The target was the WSC domain of human sialate:O-sulfotransferase 1: RGTYIGCFSDDGHERTLKGAVFYDLRKMTVSHCQDACAERSYVYAGLEAGAECYCGNRLPAVSVGLEECNHECKGEKGSVCGAVDRLSVYRVD

The starting design was an 85-residue minibinder: SPAAEVIRVFDEELSAASDGQLSAFRIFGKVLSDGPAAFDYSELPPEEQEAWDGLMSGTRRYLVDLSDEELDRVAAVVRERLAAR

Folding the sequences together gives this model.
């Protein structure tokens, strides 16, 4: 699977991962997002708010502390899928 | 309730939307209704991107708290609103 890069700010001013977008409000997992972005040949996969997946080719500009990405994935207890306004970013190429 | 807030935001945004922004609202309904949903944000026209961004910025904090049953109910209401437009 992909390599964890870190936790990044996504405060809504400028989206940093601007490619494909995937949502699974019921069953999102880190693997699902990574596989979806890799299938579409993106470099990065970012998870946000437990259920949101953003793909892109540029790393977000603003890293934050890893503890700020603390929202469980909707599809996998114990896994972290970012947080509100926070992206858990993986490199998936 | 978080479900009532999602519906309230949806109704407010839809009432202000132009006809050129309706795809964003239909995508939002799709995101709520079934399992995984996907789209390419960069391929949306700018006005659709703006509408999508407004919907998500207004609803994200409520969506995170919804149970599957609440999501089913919200999805049904959103679908009815879109059908009435």
């Amino acid at each position: 699977r992909g390599t964890y890069i870190g936790c990044f700010s996504d405060d809504g001013h400028e989206r940093t991962l601007k490619g494909a977008v995937f949502y699974d409000l019921r069953k999102m997992t880190v693997s699902h997002c990574q596989d979806a972005c890799a299938e579409r040949s993106y470099v990065y996969a970012g998870l946000e708010a437990g259920a949101e997946c953003y793909c892109g080719n540029r790393l977000p500009a603003v890293s934050v502390g890893l503890e700020e990405c603390n929202h469980e994935c909707k599809g996998e207890k114990g896994s972290v899928c970012g947080a509100v306004d926070r992206l858990s970013v993986y490199r998936v190429d | 309730s978080p479900a009532a807030e999602v519906i309230r935001v949806f109704d407010e945004e839809l009432s202000a939307a132009s006809d050129g922004q309706l795809s964003a609202f239909r995508i939002f309904g799709k995101v709520l209704s079934d399992g995984p949903a996907a789209f390419d944000y960069s391929e949306l026209p700018p006005e659709e991107q703006e509408a999508w961004d407004g919907l998500m910025s207004g609803t994200r904090r409520y969506l995170v708290d919804l149970s599957d049953e609440e999501l089913d109910r919200v999805a049904a209401v959103v679908r009815e609103r879109l059908a009435a437009r």

The site centered on the target strand from G19 to D24. Binder A37 and F39 paired with its backbone at Y23 and V21, while binder V31, F39, W52 and M56 gathered around target Y23. On the flanks, binder R60 and D72 formed salt bridges with target E52 and R26, respectively. All structures and binding effects were computed, not measured. Each variant was built on the best design so far, called the template.

With V64->P present, the binder's predicted hold on the target loosened, and the template stayed. In helix 3, proline kept valine's contact with target A49 and its backbone hydrogen bond to target K74, and added target H71. Binder R60, however, lost its packing against A49. Proline lacks an amide hydrogen and may have strained the helix.

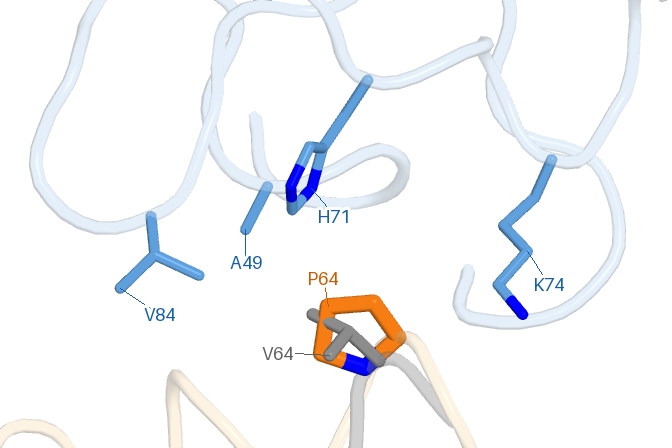
V64->P is shown with the old side chain in gray, the new one in orange, and target A49, H71, K74 and V84 in blue. Dashes in these pictures mark polar contacts in a single prediction; only those that persist from model to model count as bonds in the text.

The computed effect of M56->A on binding was strongly favorable, and this variant became the template. Methionine had rested against target Y23 from helix 3, whereas alanine only grazed it. Binder F39 also left Y23, and binder D68 gained a salt bridge to target R26. The long side chain had plausibly crowded the interface, so trimming it let the binder settle.

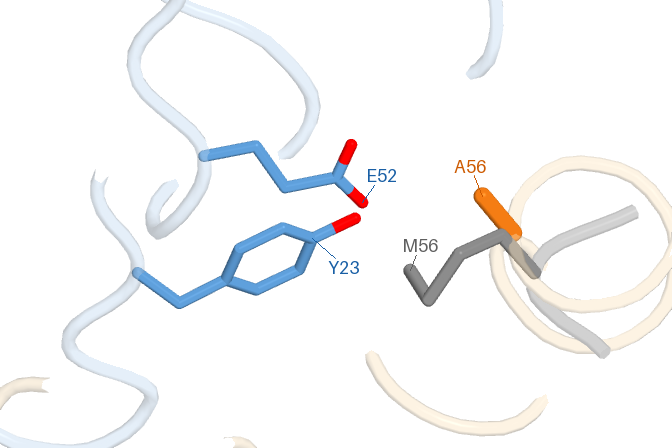
M56->A is shown beside target Y23 and E52.

In the modelled complex, A37->V was roughly affinity-neutral and was not kept. Either residue hydrogen-bonded from the binder strand to target Y23 through backbone atoms, an interaction that needs no particular side chain.

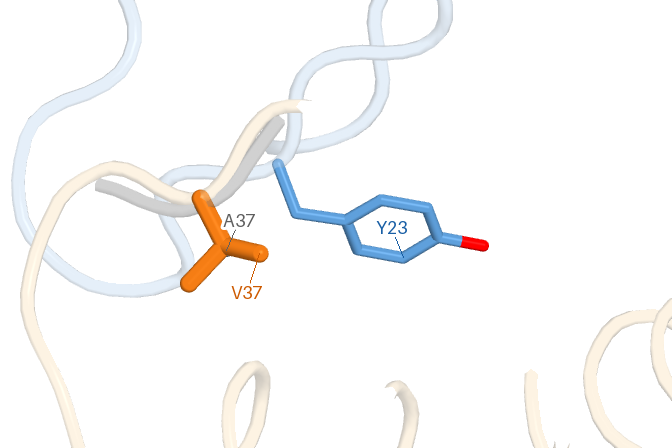
A37->V is shown beside target Y23.

The predicted affinity conferred by K30->E/G35->S/A38->S about equalled that of the template, which was retained. Binder position 30 made no lasting contact with either charge. In the loop, serine 35 added a hydrogen bond to target D24 that glycine had lacked, and serine 38 lay against target F22 as alanine had. Binder V31 lost target L25, so gains and losses may have cancelled.

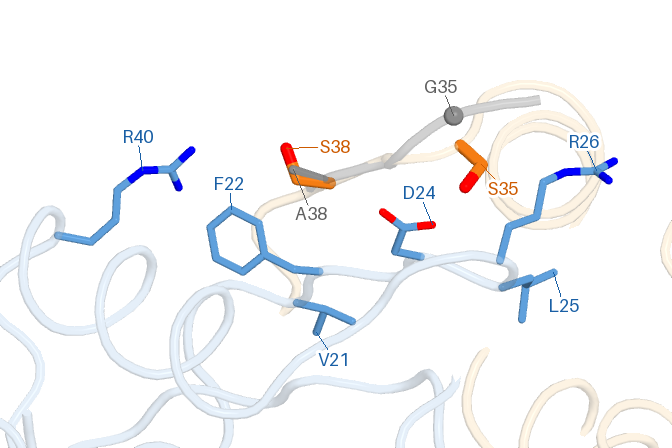
A38->S and G35->S are shown with target F22, D24 and nearby residues.

With P2->L/V31->L/V64->A in place, the computed grip held about steady, and the template did too. Binder position 2 stayed out of the interface. Leucine 31 kept target Y23 but lost L25, while alanine 64 kept target H71, gave up A49 and V84, and made a backbone hydrogen bond to K74. Binder D65 and L66 gained hydrogen bonds nearby, but binder D68 lost its salt bridge.

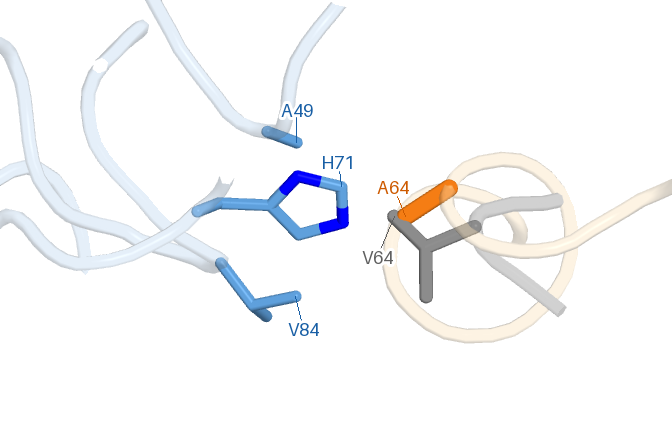
V64->A is shown with target A49, H71 and V84.

The predicted effect of G35->S/A37->V/V64->A on binding was slightly favorable, and all three substitutions entered the template. Where glycine had made no stable contact, serine 35 hydrogen-bonded to target D24 and the backbone of L25. Valine 37 preserved the strand pairing, and alanine 64 again packed only against target H71. Each had appeared in a neutral variant, so the small gain could not be assigned to any one.

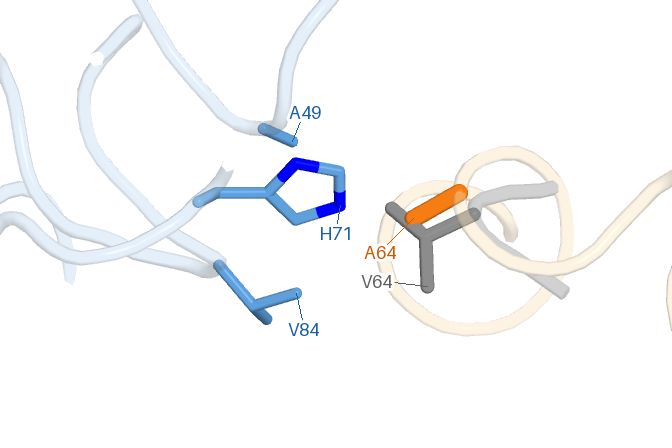
V64->A is shown among target A49, H71 and V84.

For the bound minibinder, Y41->H/D68->W was predicted to reduce affinity and was dropped. Tyrosine in the binder loop had lain against target R15, K18 and V21 and paired with the G19 backbone; histidine merely brushed G19 and V21. In helix 4, tryptophan traded aspartate's salt bridge with target R26 for a hydrogen bond to its backbone and packing against R26 and K27. The salt bridge from binder D53 to target R15 also disappeared. Either substitution could have been responsible.

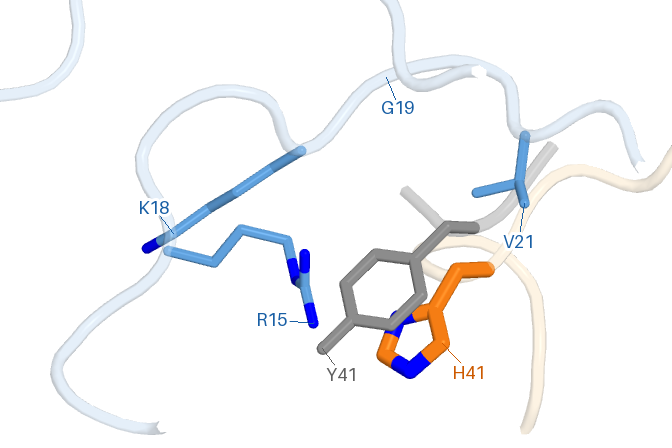
Y41->H is shown with target R15, K18, G19 and V21.

The modelled affinity of D40->H/D72->Q trailed that of the template, which stood. Histidine in the binder strand leaned on target A20, which aspartate had only skimmed. In helix 4, neutral glutamine could not keep the salt bridge to target R26, and binder L71 also slipped off that arginine. Weaker engagement of R26 was one possible cause, though the substitutions were not tested separately.

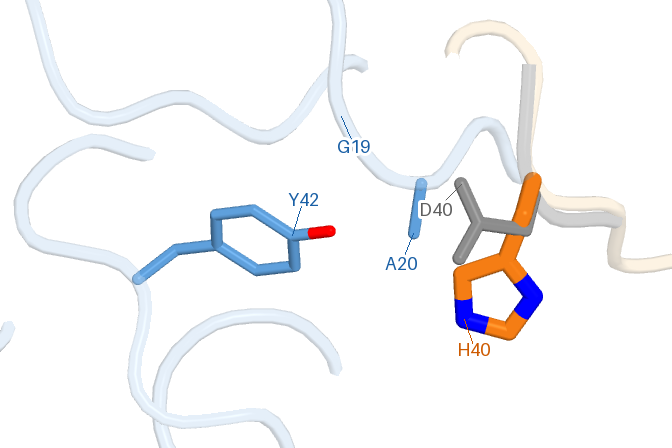
D40->H is shown with target G19, A20 and Y42.

Once F39->A/A56->M was introduced, the predicted hold loosened greatly, and the variant was discarded. Alanine 39 kept the backbone pairing with target V21 but lost the ring's packing against it. The restored methionine made only glancing contact with target Y23 and E52, and binder S35 and P36 let go of target D24. The earlier result at position 56 made methionine a likely contributor, although removing the ring may also have mattered.

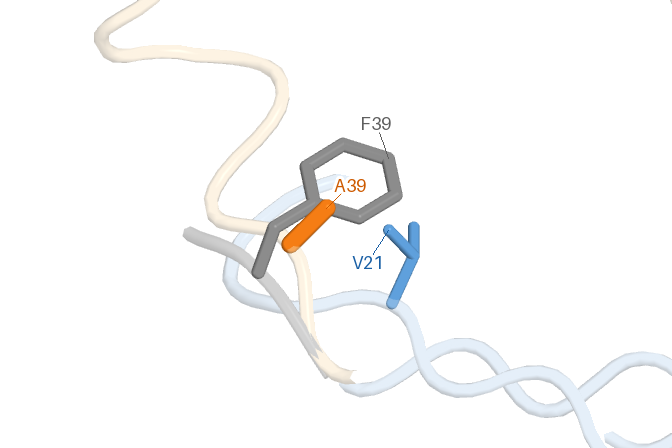
F39->A is shown beside target V21.

The computed effect of F39->M/L63->W on binding was unfavorable, leaving the template unchanged. Methionine 39 kept the backbone bond but shifted its packing from target V21 to Y23. Tryptophan 63 reached from helix 3 to target Y23, L25 and E52, where leucine had had no regular partner. Meanwhile binder Y41 lost its contacts with target K18, G19 and V21, suggesting that the new packing did not repay the disturbance along the strand.

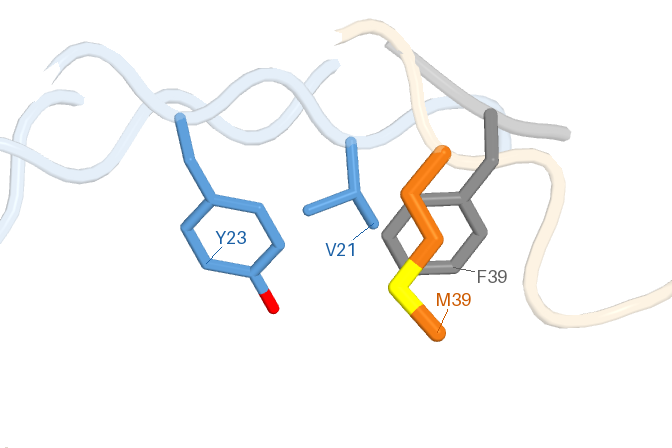
F39->M is shown with target V21 and Y23.

Within the complex, A38->S alone was predicted to be about affinity-neutral and was not adopted. Serine sat against target F22 just as alanine had, so this strand position apparently tolerated a hydroxyl without profiting from it.

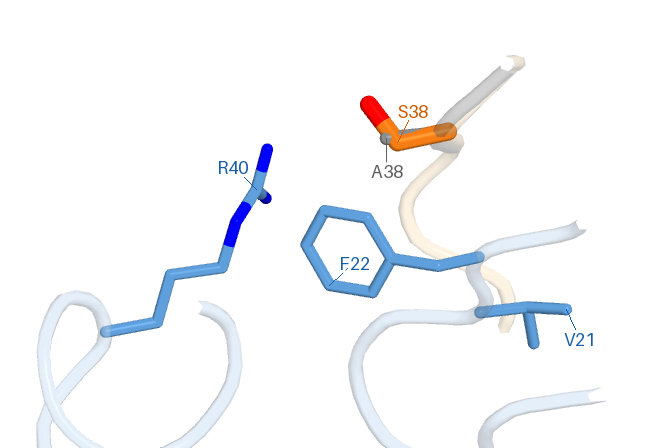
A38->S is shown with target V21, F22 and R40.

The predicted affinity conferred by V31->L/P36->R exceeded that of the template, and both substitutions were carried forward. Leucine in helix 2 touched target Y23 and L25 as valine had, and arginine took over proline's contact with target D24. Binder S35 now paired backbone to backbone with target L25, and binder V37 packed against Y23, although the S35 bond to D24 and the salt bridge from binder D72 were lost. Replacing proline may have let the strand pairing extend, but neither substitution was tested alone.

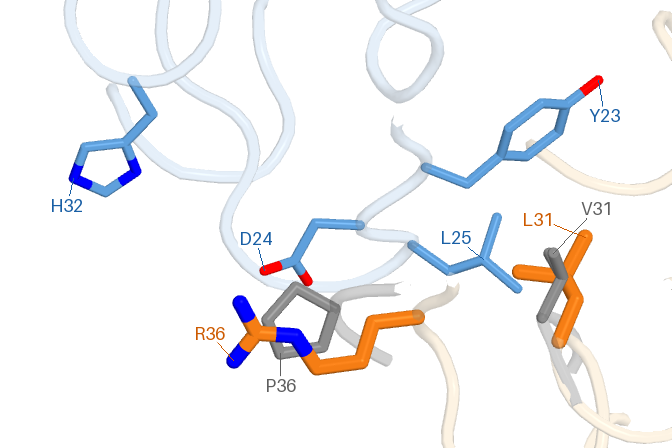
V31->L and P36->R are shown with target Y23, D24, L25 and H32.

With F25->H/A38->S present, the modelled hold stayed much the same, and the template was kept. Neither residue at binder position 25, in helix 2, engaged the target consistently, and serine 38 again preserved alanine's contact with target F22.

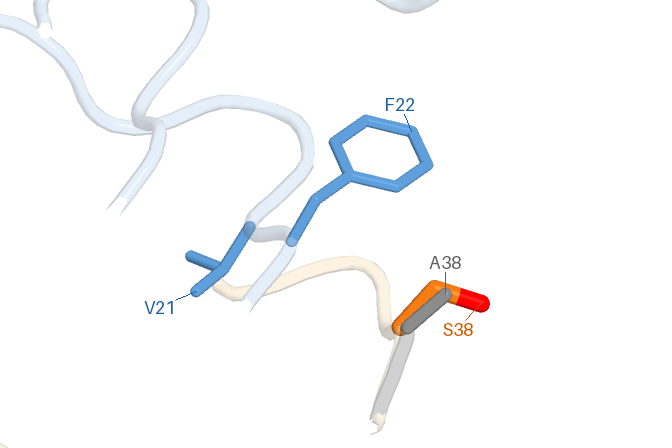
A38->S is shown beside target V21 and F22.

The expected effect of A38->F on binding was essentially null, and it was not retained. The ring kept target F22 and reached on to target A36 and R40, while binder V37 lost its packing against target Y23. The contacts did not clearly explain why the broader footprint brought no gain.

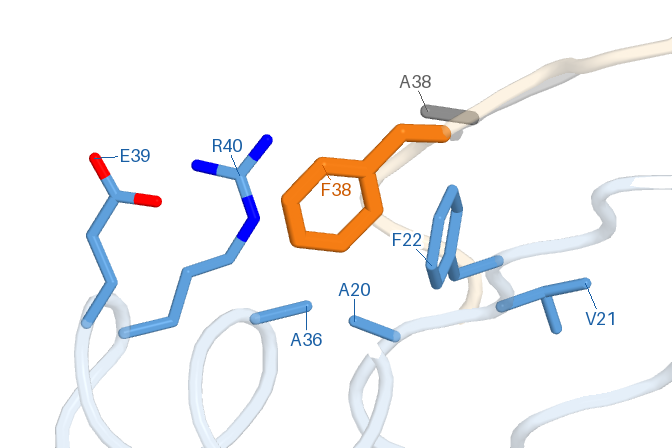
A38->F is shown with target F22, A36, R40 and their neighbors.

The best design overall therefore carried V31->L/G35->S/P36->R/A37->V/M56->A/V64->A. It had a confidently modelled interface and was predicted to bind far better than the starting design.

Its sequence was: SPAAEVIRVFDEELSAASDGQLSAFRIFGKLLSDSRVAFDYSELPPEEQEAWDGLASGTRRYLADLSDEELDRVAAVVRERLAAR

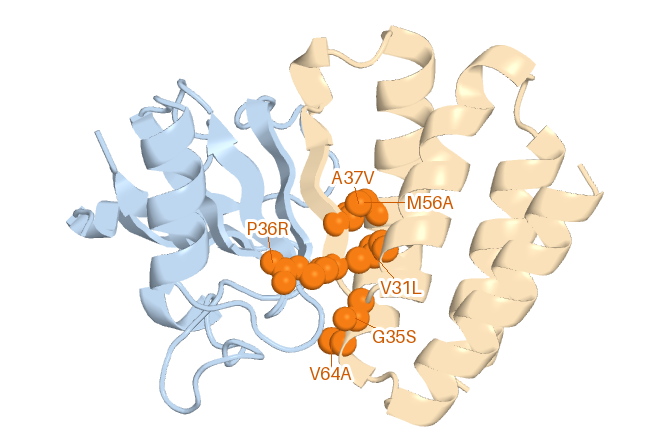
The final complex is shown with the target in pale blue, the binder in pale orange, and side chains that differ from the start as orange spheres.

Taken together, the predictions favored a binder whose backbone paired with target K18 to L25 through positions 35, 37, 39, 41 and 42. Along that stretch, the preferred design had phenylalanine at 39 against target V21 and tyrosine at 41 against target R15, K18 and V21. Hydrophobic binder L31, V37 and W52 surrounded target Y23, and a small residue beside them at 56 gave the clearest single gain. Complementary charges lined the flanks: binder D53 met target R15, binder D68 met target R26, and binder R60 met target E48, E52 and D85. Binder position 38 accepted small or aromatic side chains alike.

The predictions disfavored methionine at binder position 56 and proline at 64. Less certainly, because the substitutions came in pairs, they argued against replacing binder F39 or Y41, placing histidine at 40 or tryptophan at 63, or removing the acids that faced target R26.